# An antibody Fv against a DUF488 domain-containing protein

The starting design is an antibody Fv that sits across loops, short stretches of helix and part of a strand on a bacterial DUF488 domain-containing protein. All structures and binding outcomes here are computed, not measured.

Target: MARFRTKNLRRALTADYYTWKLTITTEMVNIGIKRIYDAPEERDGYRILVDRIWPRGVSKEDAELDEWAKEIAPSDKLRKWFDHDPDKFMEFDKRYRLELQEKEEKLNELREKAKENMLTLLYGAKDTEHNQAIVLKKILEN

Starting design: VH: QVQLVQSGAEVKKPGASVKVSCKAFGYTDTSRKIHWVRQAPGQGLEWVGWIKPATGSTNYAQKFQGRVTMTRDTSISTAYMELSRLRSDDTAVYYCARRDYDDKGKTIWGQGTMVTVSS VL: DIQMTQSPSSVSASVGDRVTIACRASESIGSSLNWYQQRPGKAPQLLIYAASNLASGVPSRFSGSGSGTDFTLTINSLQPEDFATYYCQQSWDFDRTFGGGTKLEIK

Predicted complex (target, then binder):
Amino acid sequence: MARFRTKNLRRALTADYYTWKLTITTEMVNIGIKRIYDAPEERDGYRILVDRIWPRGVSKEDAELDEWAKEIAPSDKLRKWFDHDPDKFMEFDKRYRLELQEKEEKLNELREKAKENMLTLLYGAKDTEHNQAIVLKKILEN
Amino acid sequence: QVQLVQSGAEVKKPGASVKVSCKAFGYTDTSRKIHWVRQAPGQGLEWVGWIKPATGSTNYAQKFQGRVTMTRDTSISTAYMELSRLRSDDTAVYYCARRDYDDKGKTIWGQGTMVTVSS
Amino acid sequence: DIQMTQSPSSVSASVGDRVTIACRASESIGSSLNWYQQRPGKAPQLLIYAASNLASGVPSRFSGSGSGTDFTLTINSLQPEDFATYYCQQSWDFDRTFGGGTKLEIK
């Protein structure tokens, strides 16, 4: 009884808190980002590569992948246009998000995996701040 | 020291299923894949697939798609391979194997399980 | 699937001989090739990993070489315990594939 009545008052005064708590509950996903060249670790959980082209110098056995998700990696056209250029990253983010609009079923599948265990997005690029895994993590967390 | 101990030999009729177990003893890293490899009498080695115990993810050789299921129970450190709709050419010794986590130069093999399919 | 072609299918040799076994991949696998030794009635044992690295406890008379598509296992001074079947196996792809094997017999 008291809980429900104070909930109405608390809801009016702490709407941001309840929105924050609901958001965390509905978006409570465990997503990490790691270069494929870094050593696999047990805490990586579900390891998924999001490059369209297999990175040079690592075997599929040594990568310890759970999945190679080529279909959600940037298209060849987008990858070649971006060419790892940090100055292009804002536009890359926009274009990659457009490519992913047709992949919502796959994205939801990954969100479900990330609720159960850590989901680690793997990539090959040297630039740890300007790559598709950064964009994809933001998309999966929303 | 890790050891892999498999279930005993099985005799099956065509059309049946078999489920082979592979129990790990000693320290076990569930992030490492358990591979299944078979060998028909007098024949070479043939990869069947792998399972990653930590996540349950699997990958099967195309030849076995639709007939093989690999599962695990991490609470008892055991992986399983089930092969359905058995045929006489499924007669083989079935091995489980894994890489040593701390020593890339070591692969640990189970003792093998003979599965005989005959009418 | 990456196909692994192993040759010869069998070889007869004497103790002390140098034996060479070849393995060819249908596409480049870098250095992701393993060699296994299997004695009759036993499970296979890792001999060489990553094309050229000796597995734990493997005598130095064994060596592996090659990269890309062409690989070689060499035994420099054959011993009685080396009579076995040898398999190459690629570890580059998710689907591991084995060569057909080379049976090494004593003359």

Numbering is sequential along each chain, and binder residues are marked VH or VL. The VH loops face target E42, Y46, E61, E64 and D66, while the third VL loop lies against target K60, E61 and their neighbours. Each mutant is built from, and compared with, the reference: the best design so far.

## The VL edge at target K60

VL S32E replaces a serine that only grazes target S59. Engineered into the starting design, the swap is predicted to tighten binding. The glutamate rests against target S59 and K60 and hydrogen-bonds to the K60 backbone. Its longer reach probably outweighs the contacts lost by VL S91 and VH K33. This mutant becomes the reference.

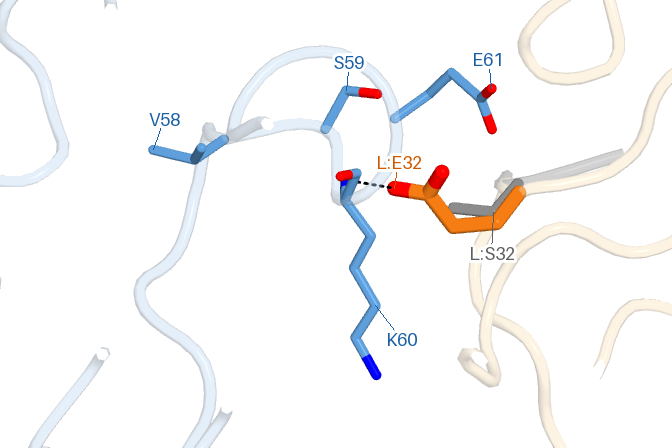
VL S32E near target S59 and K60, with the old binder laid onto the new pose, the old side chain gray, the new one orange and target residues blue. Throughout, dashed lines are the polar contacts of just the one model drawn; the text goes by what most predictions agree on, which may be fewer bonds.

## The surface from target E42 to D66

VH R32F/R99Y puts aromatic rings in place of arginines that form salt bridges with target E64 and D62, respectively. With the binder so modified, its predicted affinity falls sharply. No reliable binding geometry emerges. Lost charge pairing is a plausible cause, though neither swap is isolated, and the reference stands.

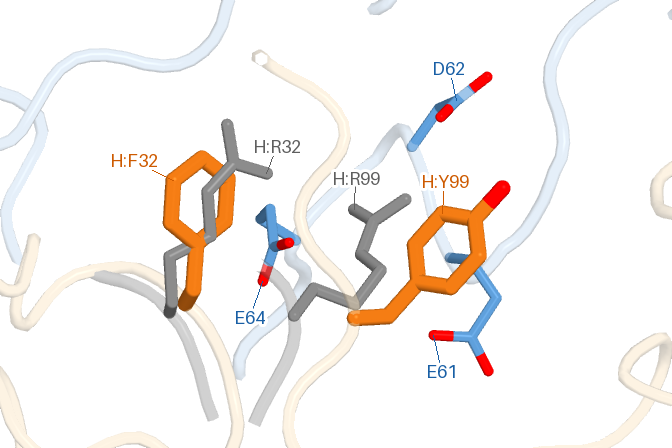
VH R32F/R99Y with target E61, D62 and E64.

VH D29K/S31H changes an aspartate near the like-charged target E42 and a serine touching that same residue. Introduced into this binder, the pair is a neutral change for predicted binding. The histidine spreads over target P40, E41 and E42, while the lysine hardly reaches E42. The broader contact brings no evident benefit, and neither swap is kept.

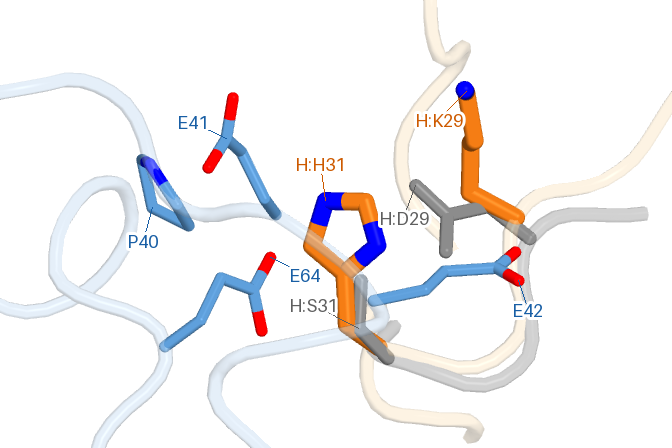
VH D29K/S31H beside target P40, E41 and E42.

VH W50F/VL F94N alters a tryptophan that skims target L65 and D66 and a phenylalanine lying against target L65, D66 and E67. Due to these swaps, the modelled interaction is severely undermined. The binder can no longer be placed with confidence. Aromatic bulk at one or both positions may help seat it, and both original residues stay.

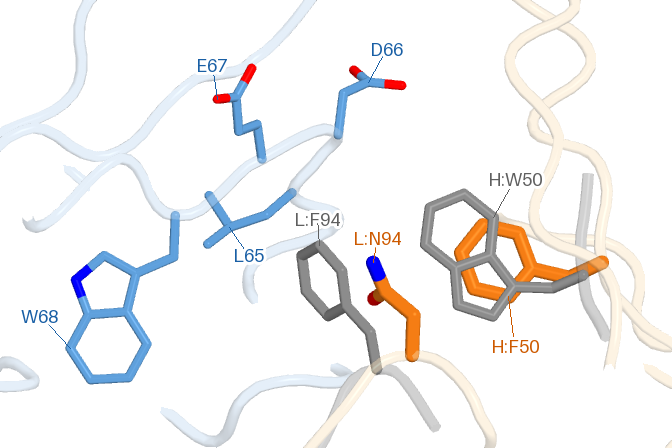
VH W50F/VL F94N with target L65 through W68.

VH Y27D/R32N replaces a tyrosine with no lasting target contact and the arginine paired with target E64. This mutant is expected to bind much less strongly. Neither new residue holds the target, and VH K33 and K52 lose hydrogen bonds to its backbone, although VH Y101 and K104 now reach target E64. A more negative loop may suit this acidic surface poorly, or its shape may shift. The reference is unchanged.

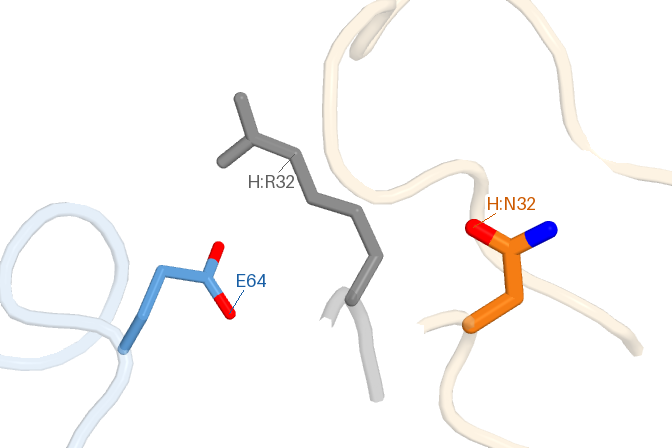
VH R32N opposite target E64.

## The second VH loop and third VL loop

VH K52R exchanges a lysine that pairs with target D66, hydrogen-bonds to the target E64 backbone and lies near the like-charged target R47. Computationally, the mutant binds comparably to the reference. Arginine preserves those interactions, leans on R47 and adds a hydrogen bond to the target G45 backbone. The conserved charge may explain the tolerance, but the swap is not adopted.

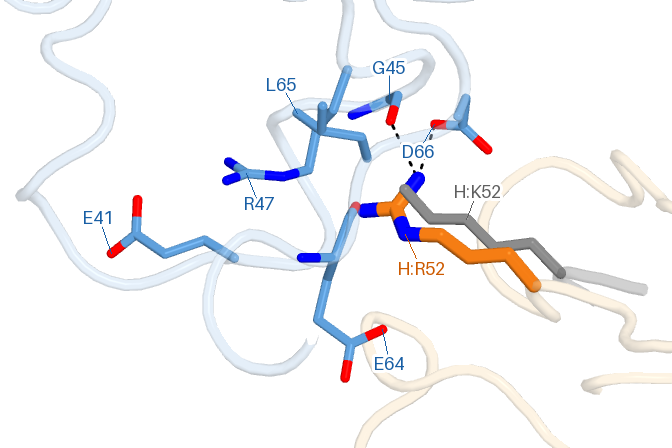
VH K52R among target G45, R47, E64 and D66.

VH T55V/VL W92D changes a threonine that touches target G45 and Y46 and hydrogen-bonds to D66, along with a tryptophan lying against target K60. Engineered into the reference, these swaps tighten predicted binding. The valine gives up D66 and nestles against target G45, Y46 and N117, while the aspartate forms a salt bridge with K60. Either the nonpolar fit or the charge pair could be responsible, and both swaps are carried forward.

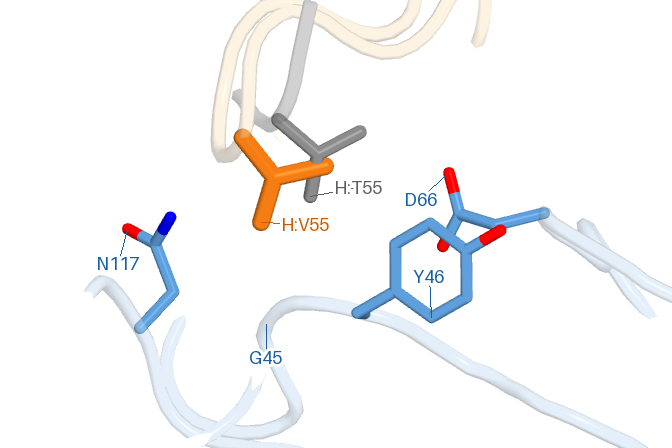
VH T55V with target G45, Y46, D66 and N117.

VH K52R is now made in this new reference, where the lysine still holds target D66 and the E64 backbone. Through this swap, the binder's predicted affinity rises. Arginine again bonds to the target G45 backbone and pairs with D66, but now lies against E64 instead of hydrogen-bonding to it. Nearby VH V55 may favor this arrangement, though the contacts do not clearly explain the different outcome. The arginine is kept.

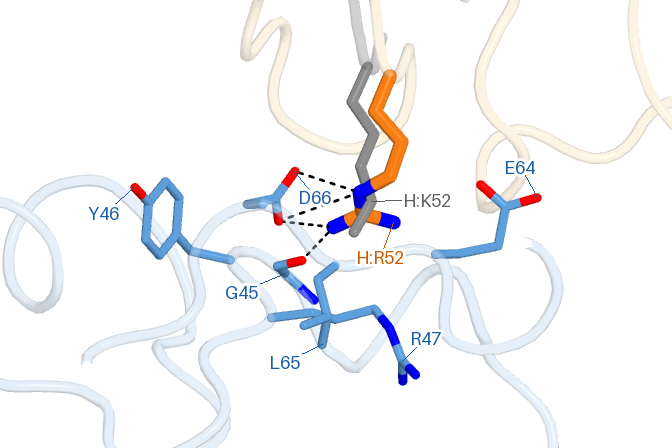
VH K52R with target G45, Y46, R47, E64 and D66.

VH R52I/VL R96K replaces that arginine, which spans target G45 to D66, and another that forms a salt bridge with target E61. Introduced together, the swaps are a large setback for predicted binding. The complex has no dependable arrangement. Isoleucine can supply neither a salt bridge nor a side-chain hydrogen bond, but the shorter lysine may also contribute. Both are discarded.

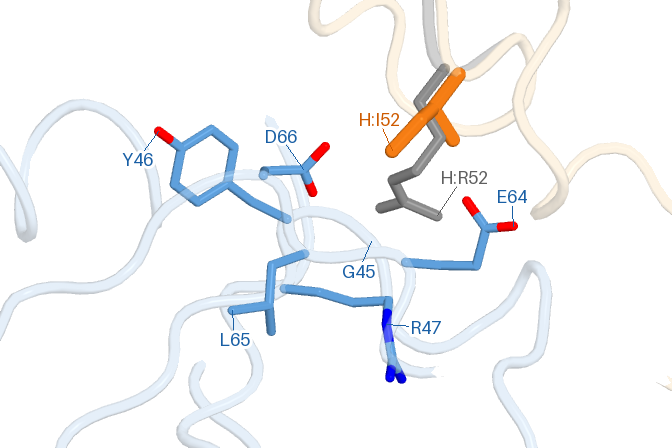
VH R52I near target G45, R47, E64 and D66, with the mutant laid onto the earlier design's pose.

## Around target E61 and E42

VH R32I/R99D changes one arginine resting on target E64 and another that touches target E61 and pairs with D62. Due to these swaps, the computed interaction is badly undermined. Isoleucine maintains contact with E64, whereas aspartate loses the D62 bridge and brings negative charge close to E61. That reversal is the likelier cause, though it is not tested alone. The reference stands.

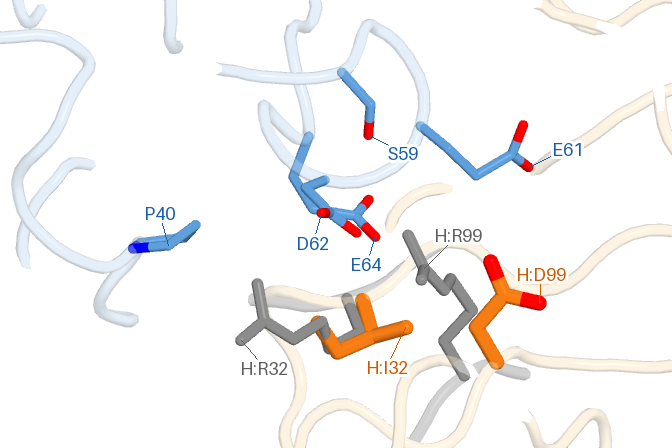
VH R32I/R99D facing target E61, D62 and E64.

VH S31V/VL S91T enlarges two serines, the first against target P40 and E41, the second just brushing target K60 and E61. This mutant is predicted to bind more strongly. Valine extends its contact to target E42, and threonine settles against E61. Hydrogen bonds appear from VH T30 to E42 and from VL N34 to E61, although VL R96 loses its salt bridge. Small branched side chains seem to improve the fit, and the pair enters the reference.

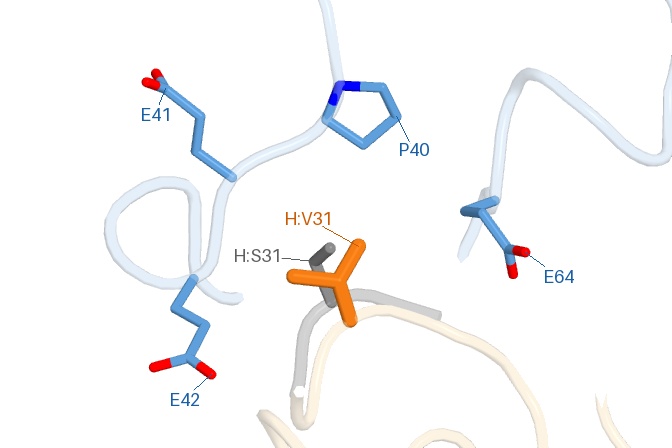
VH S31V beside target P40, E41 and E42.

## Along target K60 to D66

VH S57H/VL T91R replaces a serine hydrogen-bonded to target D66 and the threonine against target E61. Computationally, the mutant binds unfavorably compared with the reference. Histidine retains the D66 bond and reaches target Y46, and arginine pairs with E61, but VL N34 loses its bond to that glutamate. Crowding is possible, though the contacts alone do not explain the decline. Neither swap is kept.

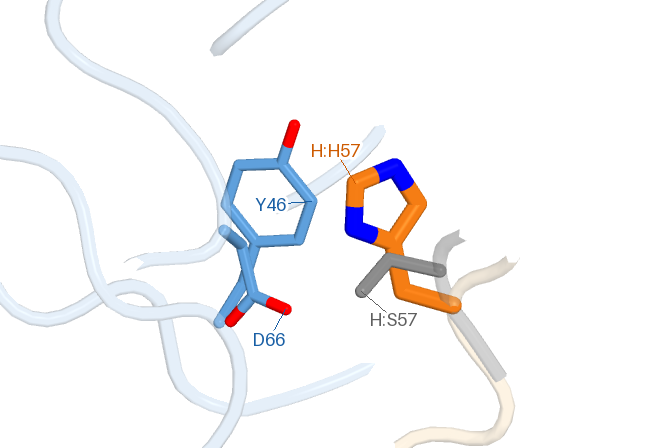
VH S57H with target Y46 and D66.

VH R32H/VL E32Y changes the arginine on target E64 and the glutamate bonded to the target K60 backbone. Engineered into the reference, the pair is predicted to loosen binding greatly. Histidine still touches E64, while tyrosine stays against target S59 but leaves K60 for the V58 backbone. Losing the hold on K60 may be the main cost, and the mutant is set aside.

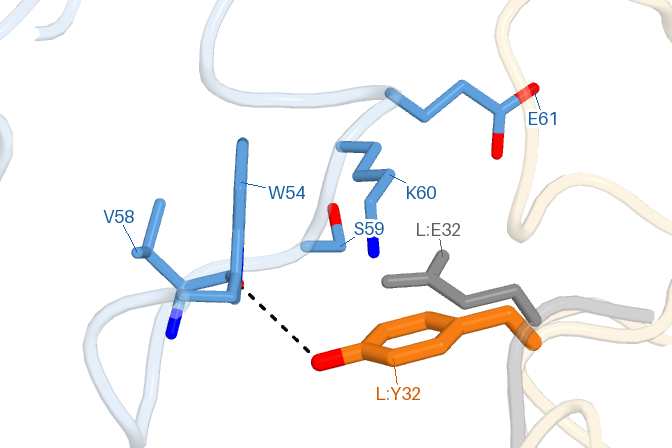
VL E32Y near target V58, S59 and K60.

VH R52A truncates the arginine that contacts target G45, R47, E64 and D66. With this modification, predicted affinity falls. Alanine makes only slight contact with D66, and new salt bridges from VH R32 and K33 to target E64 do not make up the difference. Reach and positive charge both appear useful here, so arginine stays.

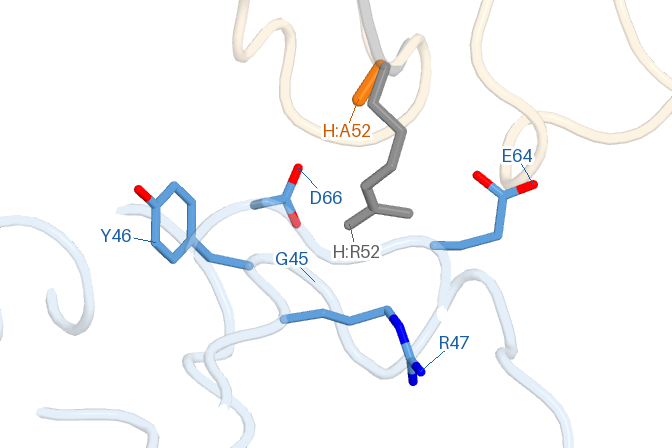
VH R52A with target G45, R47, E64 and D66.

VH R32H alone replaces the arginine resting on target E64. Introduced into this binder, it is a neutral change for predicted binding. Histidine keeps the E64 contact, suggesting that arginine is dispensable here. It also points to VL E32Y, alone or in combination, as the source of the earlier double mutant's loss. The reference is retained.

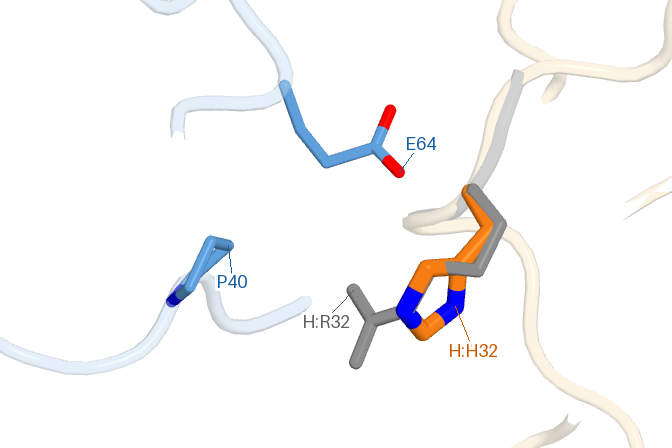
VH R32H near target P40 and E64.

## The whole interface

The best design carries VH S31V/K52R/T55V and VL S32E/S91T/W92D. It is predicted to bind far better than the starting design, through a confidently modelled interface.

Final design: VH: QVQLVQSGAEVKKPGASVKVSCKAFGYTDTVRKIHWVRQAPGQGLEWVGWIRPAVGSTNYAQKFQGRVTMTRDTSISTAYMELSRLRSDDTAVYYCARRDYDDKGKTIWGQGTMVTVSS VL: DIQMTQSPSSVSASVGDRVTIACRASESIGSELNWYQQRPGKAPQLLIYAASNLASGVPSRFSGSGSGTDFTLTINSLQPEDFATYYCQQTDDFDRTFGGGTKLEIK

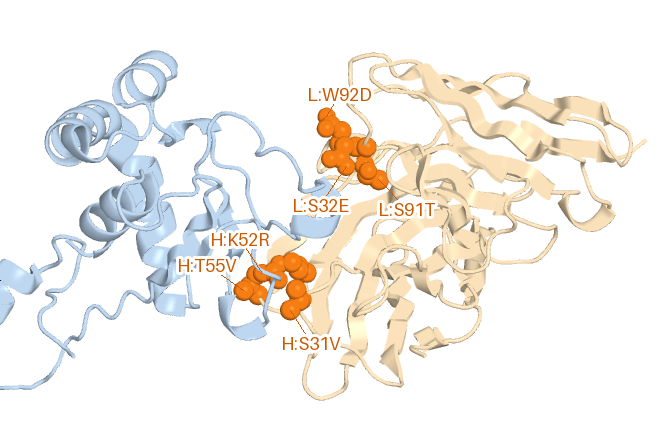
The final complex, with the target pale blue, the binder pale orange and side chains that differ from the start as orange spheres.

The predictions favor positive side chains facing the target's acidic stretch: arginine at VH 52 for target D66 and the G45 backbone, and VH R99 and K104 for target D62. Around target K60 they favor acidic ones, with VL E32 reaching the backbone and VL D92 pairing with the charge.

Elsewhere they favor compact residues: valine at VH 31 and 55, threonine at VL 91 and serine at VH 57. Aromatic VH W50 and VL F94 are best retained beside target L65 and D66. Only VL S32E and VH K52R improve predicted binding as single swaps, the latter in just one background, so the other preferences rest on paired swaps or contacts.

VH 32 tolerates histidine, which still meets target E64. The changes to avoid, by these predictions, are cutting back VH 52, adding negative charge opposite the acidic stretch, putting tyrosine at VL 32, and enlarging VH 57 and VL 91 together.